Mutating a nanobody against PTS fructose transporter subunit IIB

The target is PTS fructose transporter subunit IIB from Bacillota.

Target sequence: MKLVVVTACLAGVAHSKMVAAALKKEAEARGHECFTEMQGGYNMTDRLSKDVCQAADVVIFAHAIAVANADRFNGKPIIKVPIDKAIRNIPALMDKAEEVYAQQQK

Starting nanobody, numbered sequentially rather than by an antibody scheme: QVQLVESGGGLVQAGGSLRLSCAASGFTFDTYRTAWFRRAPGKEREFVAAIIPINGVTFYTDSVKGRFTISRDHAKNTVSLQMNSLRPEDTAVYYCATRELYESEYYWGQGTRVTVSA

Modelled complex:
């Protein structure tokens, strides 16, 4: 599946990087494509394009603040989780993403 | 006691087929995420294929899509990997691994060797 992960946190730039990297690593270890975007603080990467966002099968928001430009994900299944909970539950969060994907495949 | 036993490995020529099997004891696959991984000589273990409980949805690594098929047999309590159009690059020890969703415990088989000769 194609997965997009957005981390959004004002504090702890390393925390956002760790969560994004851990989710990307877990997704790729399971054979998924995974694109990441980090928002807030000093860690501003370029926003993912609307085309990439609309190509996603499942989206994860691992956040402590509101995700900017969330309209790029309109119509996509979004799993919202507090960023501090995401870091402790990487395999379970990916299990949930796979289940959400499976429910869409009817 | 939960155990996984892989079988079906062997030596085959390129273009050939093998069917791997993973038999479970101590549990049923019906509520488990089950996957095949492989380790080629001198390389790290990599994901091959998975089947999840919801709707029997399957995932494959790109290099095996269209060639390999993962399936589950409820009556036999087995998960299988049908490997067609085998290539020398598919040479590895293949592992069956399973985990109940949201549980922390992950069970591994001991592996079965597949060798694909040119």
């Amino acid at each position: 599946m194609k997965l997009v992960v957005v981390t959004a946190c004002l504090a702890g730039v390393a925390h956002s990087k760790m969560v994004a990297a851990a989710l990307k690593k877990e997704a790729e270890a399971r054979g998924h494509e995974c694109f990441t975007e980090m928002q807030g603080g000093y860690n501003m990467t370029d926003r993912l394009s609307k085309d990439v966002c609309q190509a996603a099968d499942v989206v994860i928001f691992a956040h402590a603040i509101a995700v900017a430009n969330a309209d790029r994900f309109n119509g996509k299944p979004i799993i919202k989780v507090p960023i501090d909970k995401a870091i402790r539950n990487i395999p379970a969060l990916m299990d949930k993403a796979e289940e959400v994907y499976a429910q869409q495949q009817k | 006691q939960v155990q996984l036993v892989e079988s079906g490995g062997g030596l085959v020529q390129a273009g050939g087929s093998l069917r791997l099997s993973c038999a479970a004891s101590g549990f049923t696959f019906d509520t488990y995420r089950t996957a095949w991984f492989r380790r080629a000589p001198g390389k790290e273990r990599e994901f091959v294929a998975a089947i999840i409980p919801i709707n029997g949805v399957t995932f494959y690594t790109d290099s095996v899509k269209g060639r390999f098929t993962i399936s589950r047999d409820h009556a036999k309590n087995t998960v299988s990997l049908q490997m067609n159009s085998l290539r020398p690059e598919d040479t590895a020890v293949y592992y069956c691994a399973t985990r109940e969703l949201y549980e922390s415990e992950y069970y591994w088989g001991q592996g079965t060797r597949v060798t694909v000769s040119a």

Every structure and every effect on binding described here is a computational prediction, not a measurement.

In the starting binder, Arg33 forms a salt bridge with target Glu98 and lies against the like-charged target Arg30. Binder Asn55 hydrogen-bonds to the backbone of target Ala102, and binder Tyr102 touches target Ala92 and hydrogen-bonds to target Glu99. What consequence do R33I, N55L and Y102G together have for binding?

Result: Predicted binding becomes much weaker, and the binder cannot be placed reliably. A salt bridge, hydrogen-bonding groups and an aromatic ring disappear at once, so no single mutation can be blamed. The starting design remains the incumbent, the best so far.

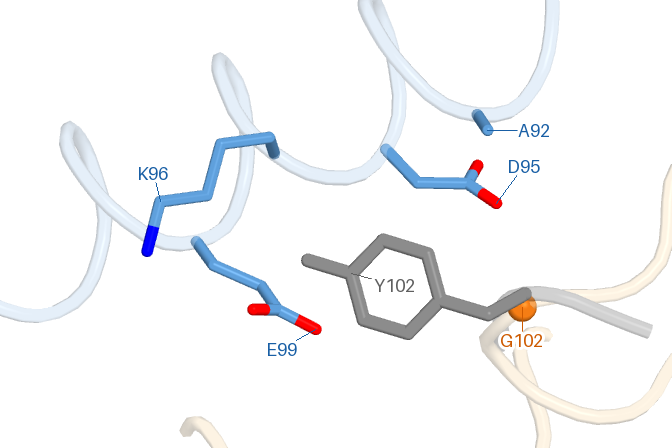
Y102G overlaid on the earlier pose, with the old side chain gray, the new residue orange, and target Ala92, Asp95, Lys96 and Glu99 blue. Here and below, any dashes link polar atoms that lie close in one sampled model; the description keeps to bonds found in a majority of the models.

Binder Val57, in CDR2, rests against target Tyr101 and Ala102. What does V57L do to affinity?

Result: It sharply lowers predicted affinity, leaving no dependable pose, and is dropped. The longer leucine may not fit a space that suits compact, beta-branched valine.

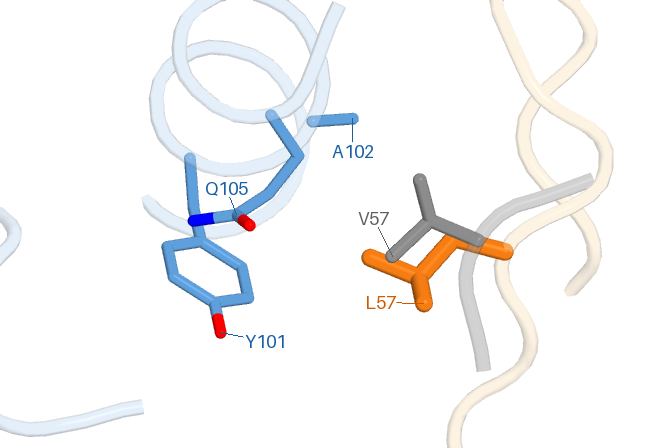
V57L with target Tyr101, Ala102 and Gln105.

Consider I54S, at a CDR2 isoleucine that touches target Glu99 and Ala102. Does it raise, lower or preserve binding?

Result: It greatly lowers modelled binding, and the docking becomes uncertain. Small, polar serine probably lacks the hydrophobic bulk that supports this contact or the loop itself. The binder keeps Ile54.

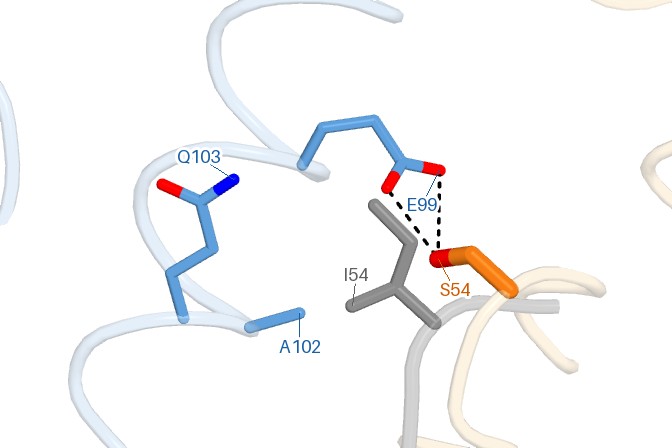
I54S with target Glu99, Ala102 and Gln103.

In CDR3, binder Tyr102 contacts target Ala92 and Glu99, hydrogen-bonding to the latter. What would you expect Y102W to do to binding, if anything?

Result: It is expected to weaken it, so tyrosine stays. Tryptophan makes a backbone hydrogen bond with target Glu99 and touches target Val100. Binder Arg33 leaves target Arg30 and gains a salt bridge to Asp95, binder Ile52 trades target Glu98 for Ala102, and framework Phe47 loses target Gly31. The larger ring seems to shift the whole binder into a poorer fit.

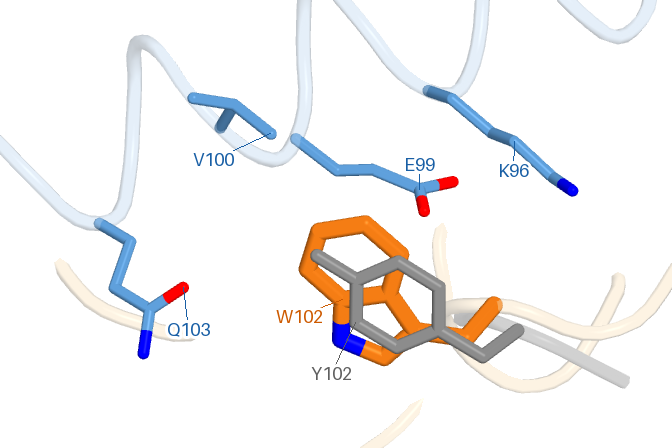
Y102W, with the old binder overlaid on the new pose, beside target Lys96, Glu99, Val100 and Gln103.

Binder Ile52, in CDR2, lies against target Glu98. Does the I52D design gain or lose affinity?

Result: It loses a great deal of predicted affinity, has no trustworthy pose and is discarded. A carboxylate beside target Glu98 probably adds repulsion while removing nonpolar contact.

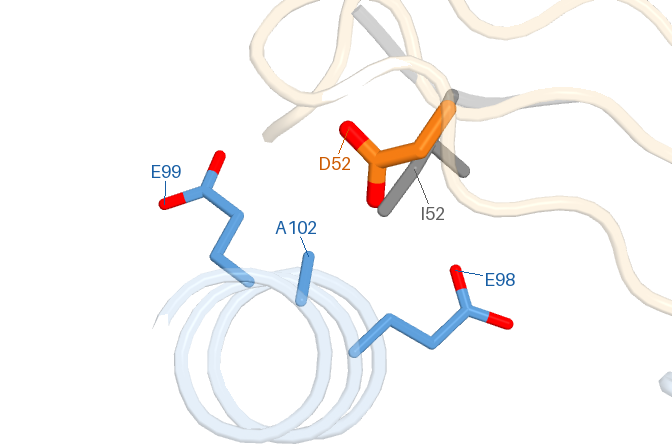
I52D overlaid on the earlier pose, with target Glu98, Glu99 and Ala102.

I52N replaces the same isoleucine, next to target Glu98, with a neutral amide. Would this design bind any differently from the incumbent?

Result: Yes, far more weakly in the prediction, again without a reliable placement. Charge alone therefore cannot explain both losses, and the position appears to need a nonpolar side chain. The incumbent stands.

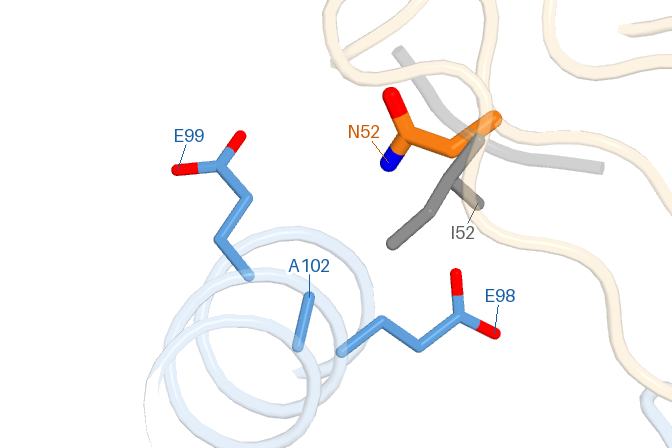
I52N with target Glu98, Glu99 and Ala102.

Binder Asn55, in CDR2, hydrogen-bonds to the backbone of target Ala102. What consequence does N55R have for binding?

Result: Predicted binding becomes stronger, and this design becomes the incumbent. Arginine gives up that hydrogen bond and lies against target Lys106, while binder Tyr102 loses its packing against target Glu99. Greater reach toward the target's C-terminal end may be the benefit.

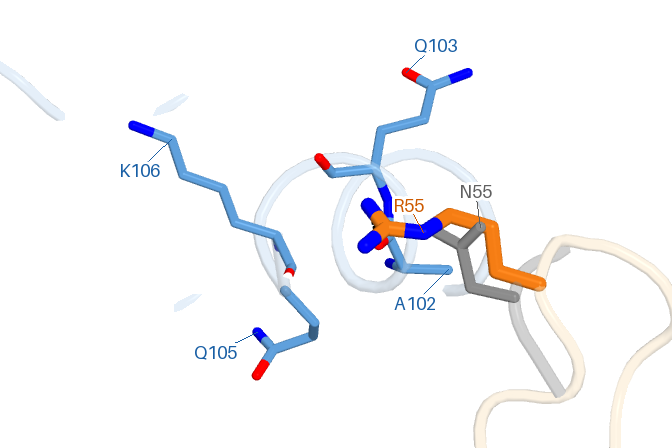
N55R with target Ala102, Gln103, Gln105 and Lys106.

Binder Phe59, in CDR2, nestles among target His32, Glu98 and Tyr101. What does F59R do to affinity?

Result: It lowers computed affinity severely, and no convincing complex emerges. Although arginine could in principle pair with target Glu98, this spot between loop and helix seems to prefer a nonpolar ring. Phenylalanine stays.

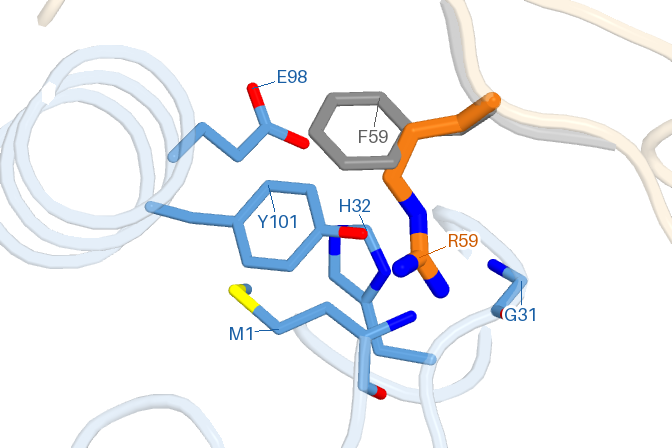
F59R overlaid on the earlier pose, with target Met1, Gly31, His32, Glu98 and Tyr101.

Consider E103Q, at a CDR3 glutamate that only grazes target Pro91. Does it raise, lower or preserve binding?

Result: It raises predicted binding and is carried forward. The glutamine has no consistent target contact, but binder Tyr102 settles back against target Glu99. Removing a negative charge may help CDR3 approach the acidic face of this helix.

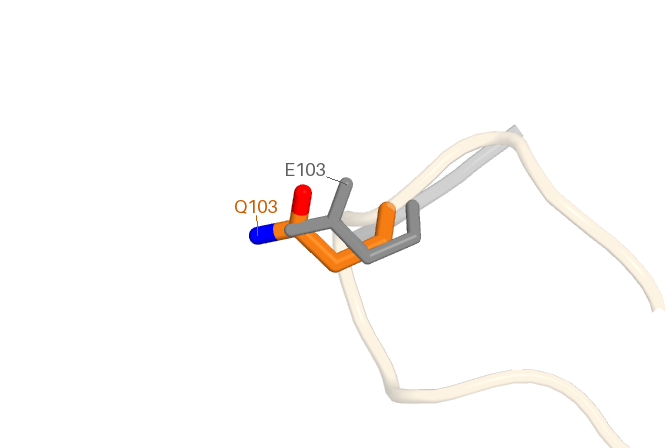
E103Q, with no target residue near enough to draw.

Binder Val57 sits against target Tyr101 and Ala102. What would you expect V57N to do to binding?

Result: It is predicted to weaken it greatly, leaving the pose unresolved, so valine is retained. Since both polar asparagine and larger leucine fare badly, the site probably selects for shape as well as hydrophobicity.

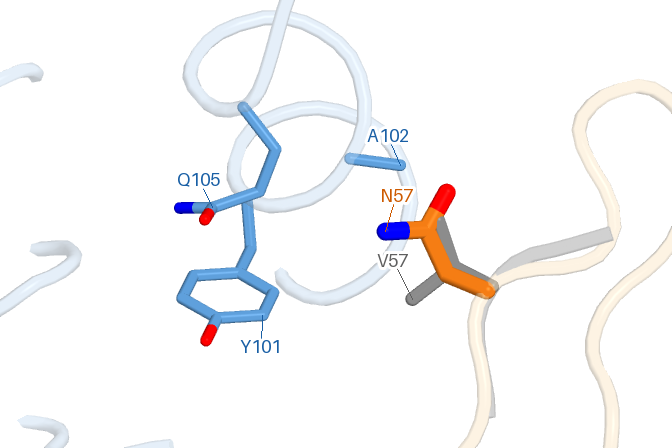
V57N with target Tyr101, Ala102 and Gln105.

Binder Ile54 now touches target Glu99, Ala102 and Gln103. Does the I54F design gain or lose affinity?

Result: Neither; predicted affinity is about the same, and the incumbent stands. Phenylalanine touches only target Glu99, against which binder Tyr102 no longer packs. Set beside the serine result, this suggests that hydrophobic bulk matters more here than exact shape.

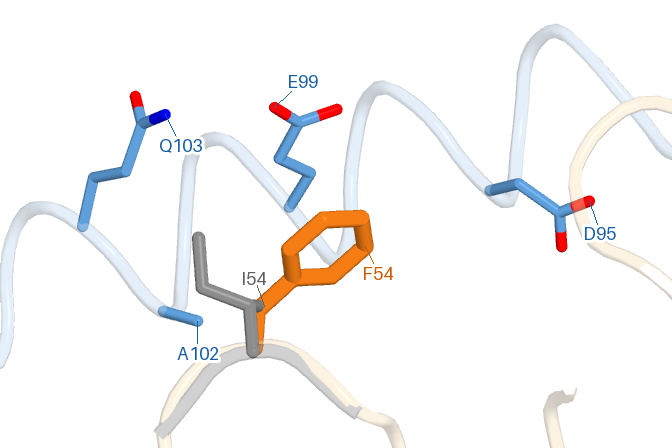
I54F with target Asp95, Glu99, Ala102 and Gln103.

Binder Arg99, in CDR3, forms a salt bridge with target Asp95 but sits near the positive target Arg30. Would R99K leave it binding any differently from the incumbent?

Result: Yes, more strongly as modelled, and R99K joins the incumbent. Lysine keeps both the salt bridge and the like-charged neighbour, so the contacts do not explain the gain. Its smaller charged group may be easier to accommodate.

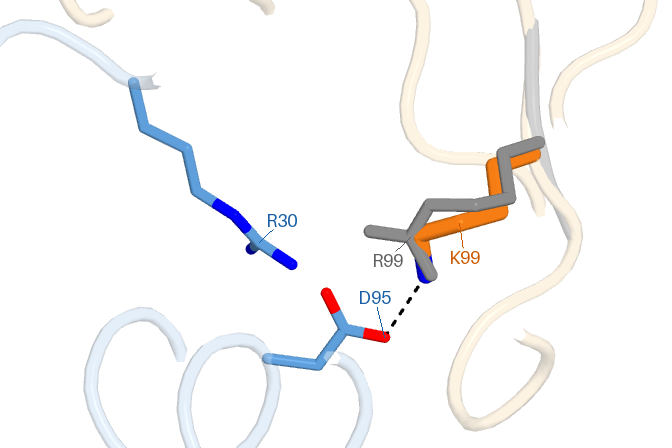
R99K with target Arg30 and Asp95.

Binder Glu100, in CDR3, just brushes target Asp95. What consequence does E100R have for binding?

Result: Essentially none is predicted, and the mutation is not adopted. Arginine is just as marginally in contact with target Asp95, perhaps too peripheral for the charge reversal to tell.

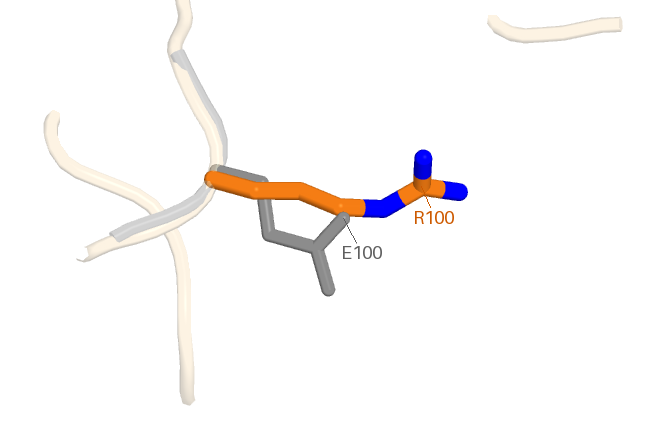
E100R, with no target residue near enough to draw.

Binder Pro53, in CDR2, makes no lasting contact with the target. What does P53G do to affinity?

Result: Nothing meaningful; computed affinity holds steady, as does the incumbent. Glycine also stays clear of the target, but binder Ile54 loses target Glu99 and Ala102, and binder Arg55 exchanges a hydrogen bond to the backbone of target Gln105 for contact with Ala102. A more flexible loop apparently rearranges at little net cost.

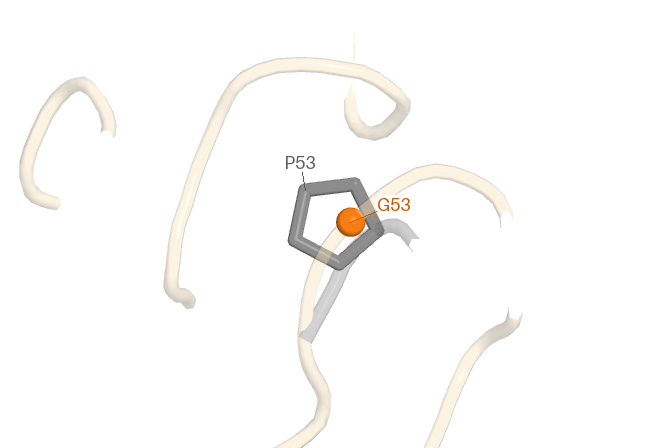
P53G, with no target residue near enough to draw.

Consider L101K, at a CDR3 leucine that leans on target Asp95. Does it raise, lower or preserve binding?

Result: It preserves predicted binding, and the incumbent keeps leucine. Lysine instead forms a salt bridge with target Glu99, which plausibly offsets the lost packing.

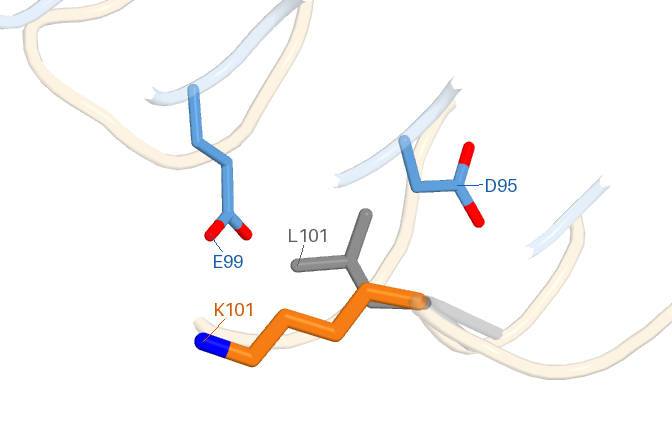
L101K with target Asp95 and Glu99.

In the incumbent, binder Arg55 hydrogen-bonds to the backbone of target Gln105. What would you expect R55Y to do to binding, if anything?

Result: Probably nothing, according to the prediction, so arginine stays. Tyrosine hydrogen-bonds to target Glu99 and lies against it and Ala102. Binder Ile54 loses those same two residues, and binder Leu101 loses target Asp95, so gains and losses may cancel.

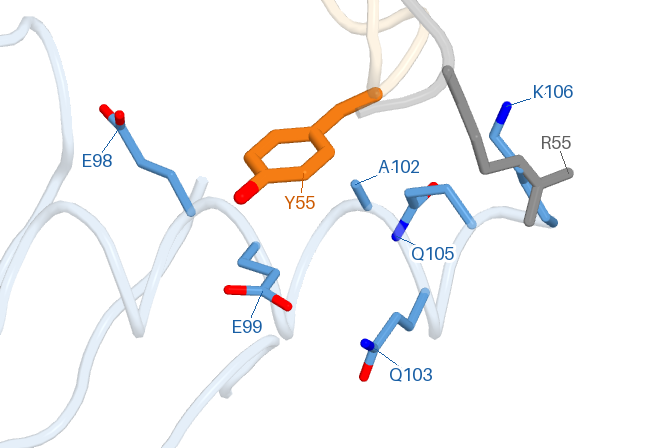
R55Y with target Glu98, Glu99, Ala102, Gln103, Gln105 and Lys106.

Binder Ile52 touches target Glu98, binder Pro53 has no regular target partner, and binder Glu100 grazes target Asp95. Does a design combining I52V, P53G and E100R gain or lose affinity?

Result: It gains predicted affinity, and all three mutations enter the incumbent. The valine only brushes target Glu98, the glycine stays out of contact, and the arginine grazes target Asp95. Binder Arg55 leaves the backbone of target Gln105 for Ala102 and Gln103, while binder Ile54 loses target Glu99 and Ala102. Valine keeps position 52 nonpolar and may help the loop resettle. However, P53G and E100R are each neutral alone and I52V is untested alone, so the gain cannot be assigned to one mutation.

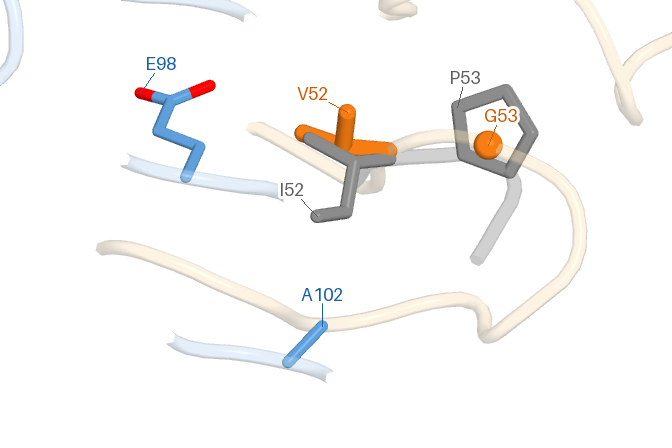
I52V and P53G with target Glu98 and Ala102.

Binder Lys99 pairs with target Asp95, close to target Arg30. Would the reversion K99R bind any differently from the incumbent?

Result: Yes, more weakly as modelled, so lysine is kept. Arginine has the same salt bridge and the same neighbour, leaving the cause unclear, but the preference for lysine now holds in two backgrounds.

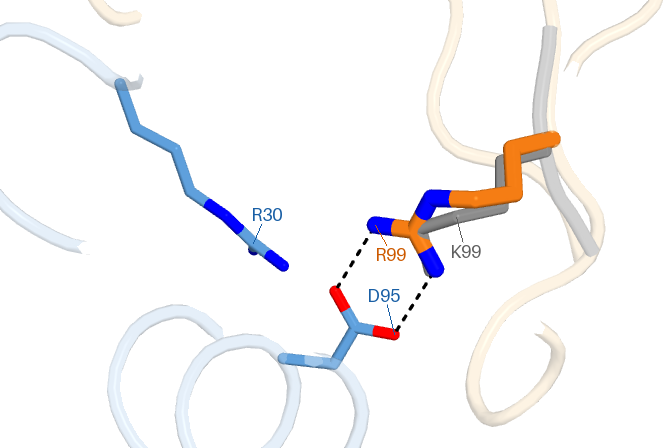
K99R with target Arg30 and Asp95.

The best design overall carries I52V, P53G, N55R, R99K, E100R and E103Q. It is predicted to bind far better than the start, with a confidently modelled interface.

Final sequence: QVQLVESGGGLVQAGGSLRLSCAASGFTFDTYRTAWFRRAPGKEREFVAAIVGIRGVTFYTDSVKGRFTISRDHAKNTVSLQMNSLRPEDTAVYYCATKRLYQSEYYWGQGTRVTVSA

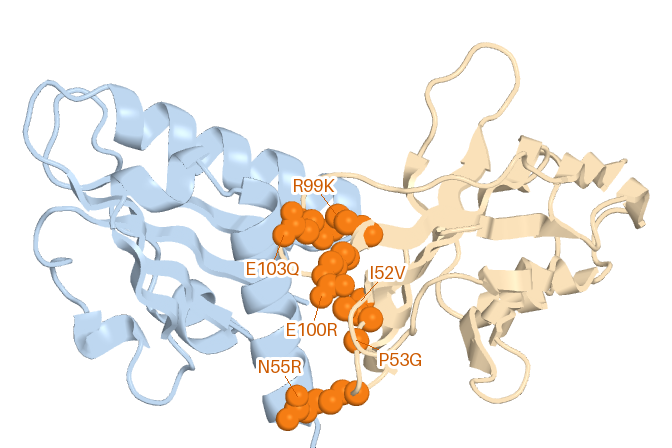
The whole final complex, with the target pale blue, the binder pale orange and the side chains that differ from the start as orange spheres.

Against this target, the predictions favor a binder that meets the acidic helix face with positive charges and surrounds them with well-fitted nonpolar groups. Binder Arg33 pairs with target Glu98, and binder position 99 pairs with target Asp95, better as lysine than as arginine. Binder Val57 and Phe59 supply a compact branched side chain and an aromatic ring around target Tyr101. Binder Tyr102 covers target Ala92, Asp95 and Lys96, and the untested binder Phe47 covers target Arg30 and Gly31.

Elsewhere on the binder, the predictions favor isoleucine or valine at 52, hydrophobic bulk at 54 even though its direct contacts fade, a long side chain such as arginine or tyrosine at 55, and glutamine over glutamate at 103. Positions 53, 100 and 101 tolerate the changes tried. The choices they disfavor are polar residues at 52, 54 or 57, leucine at 57, arginine at 59 and tryptophan at 102.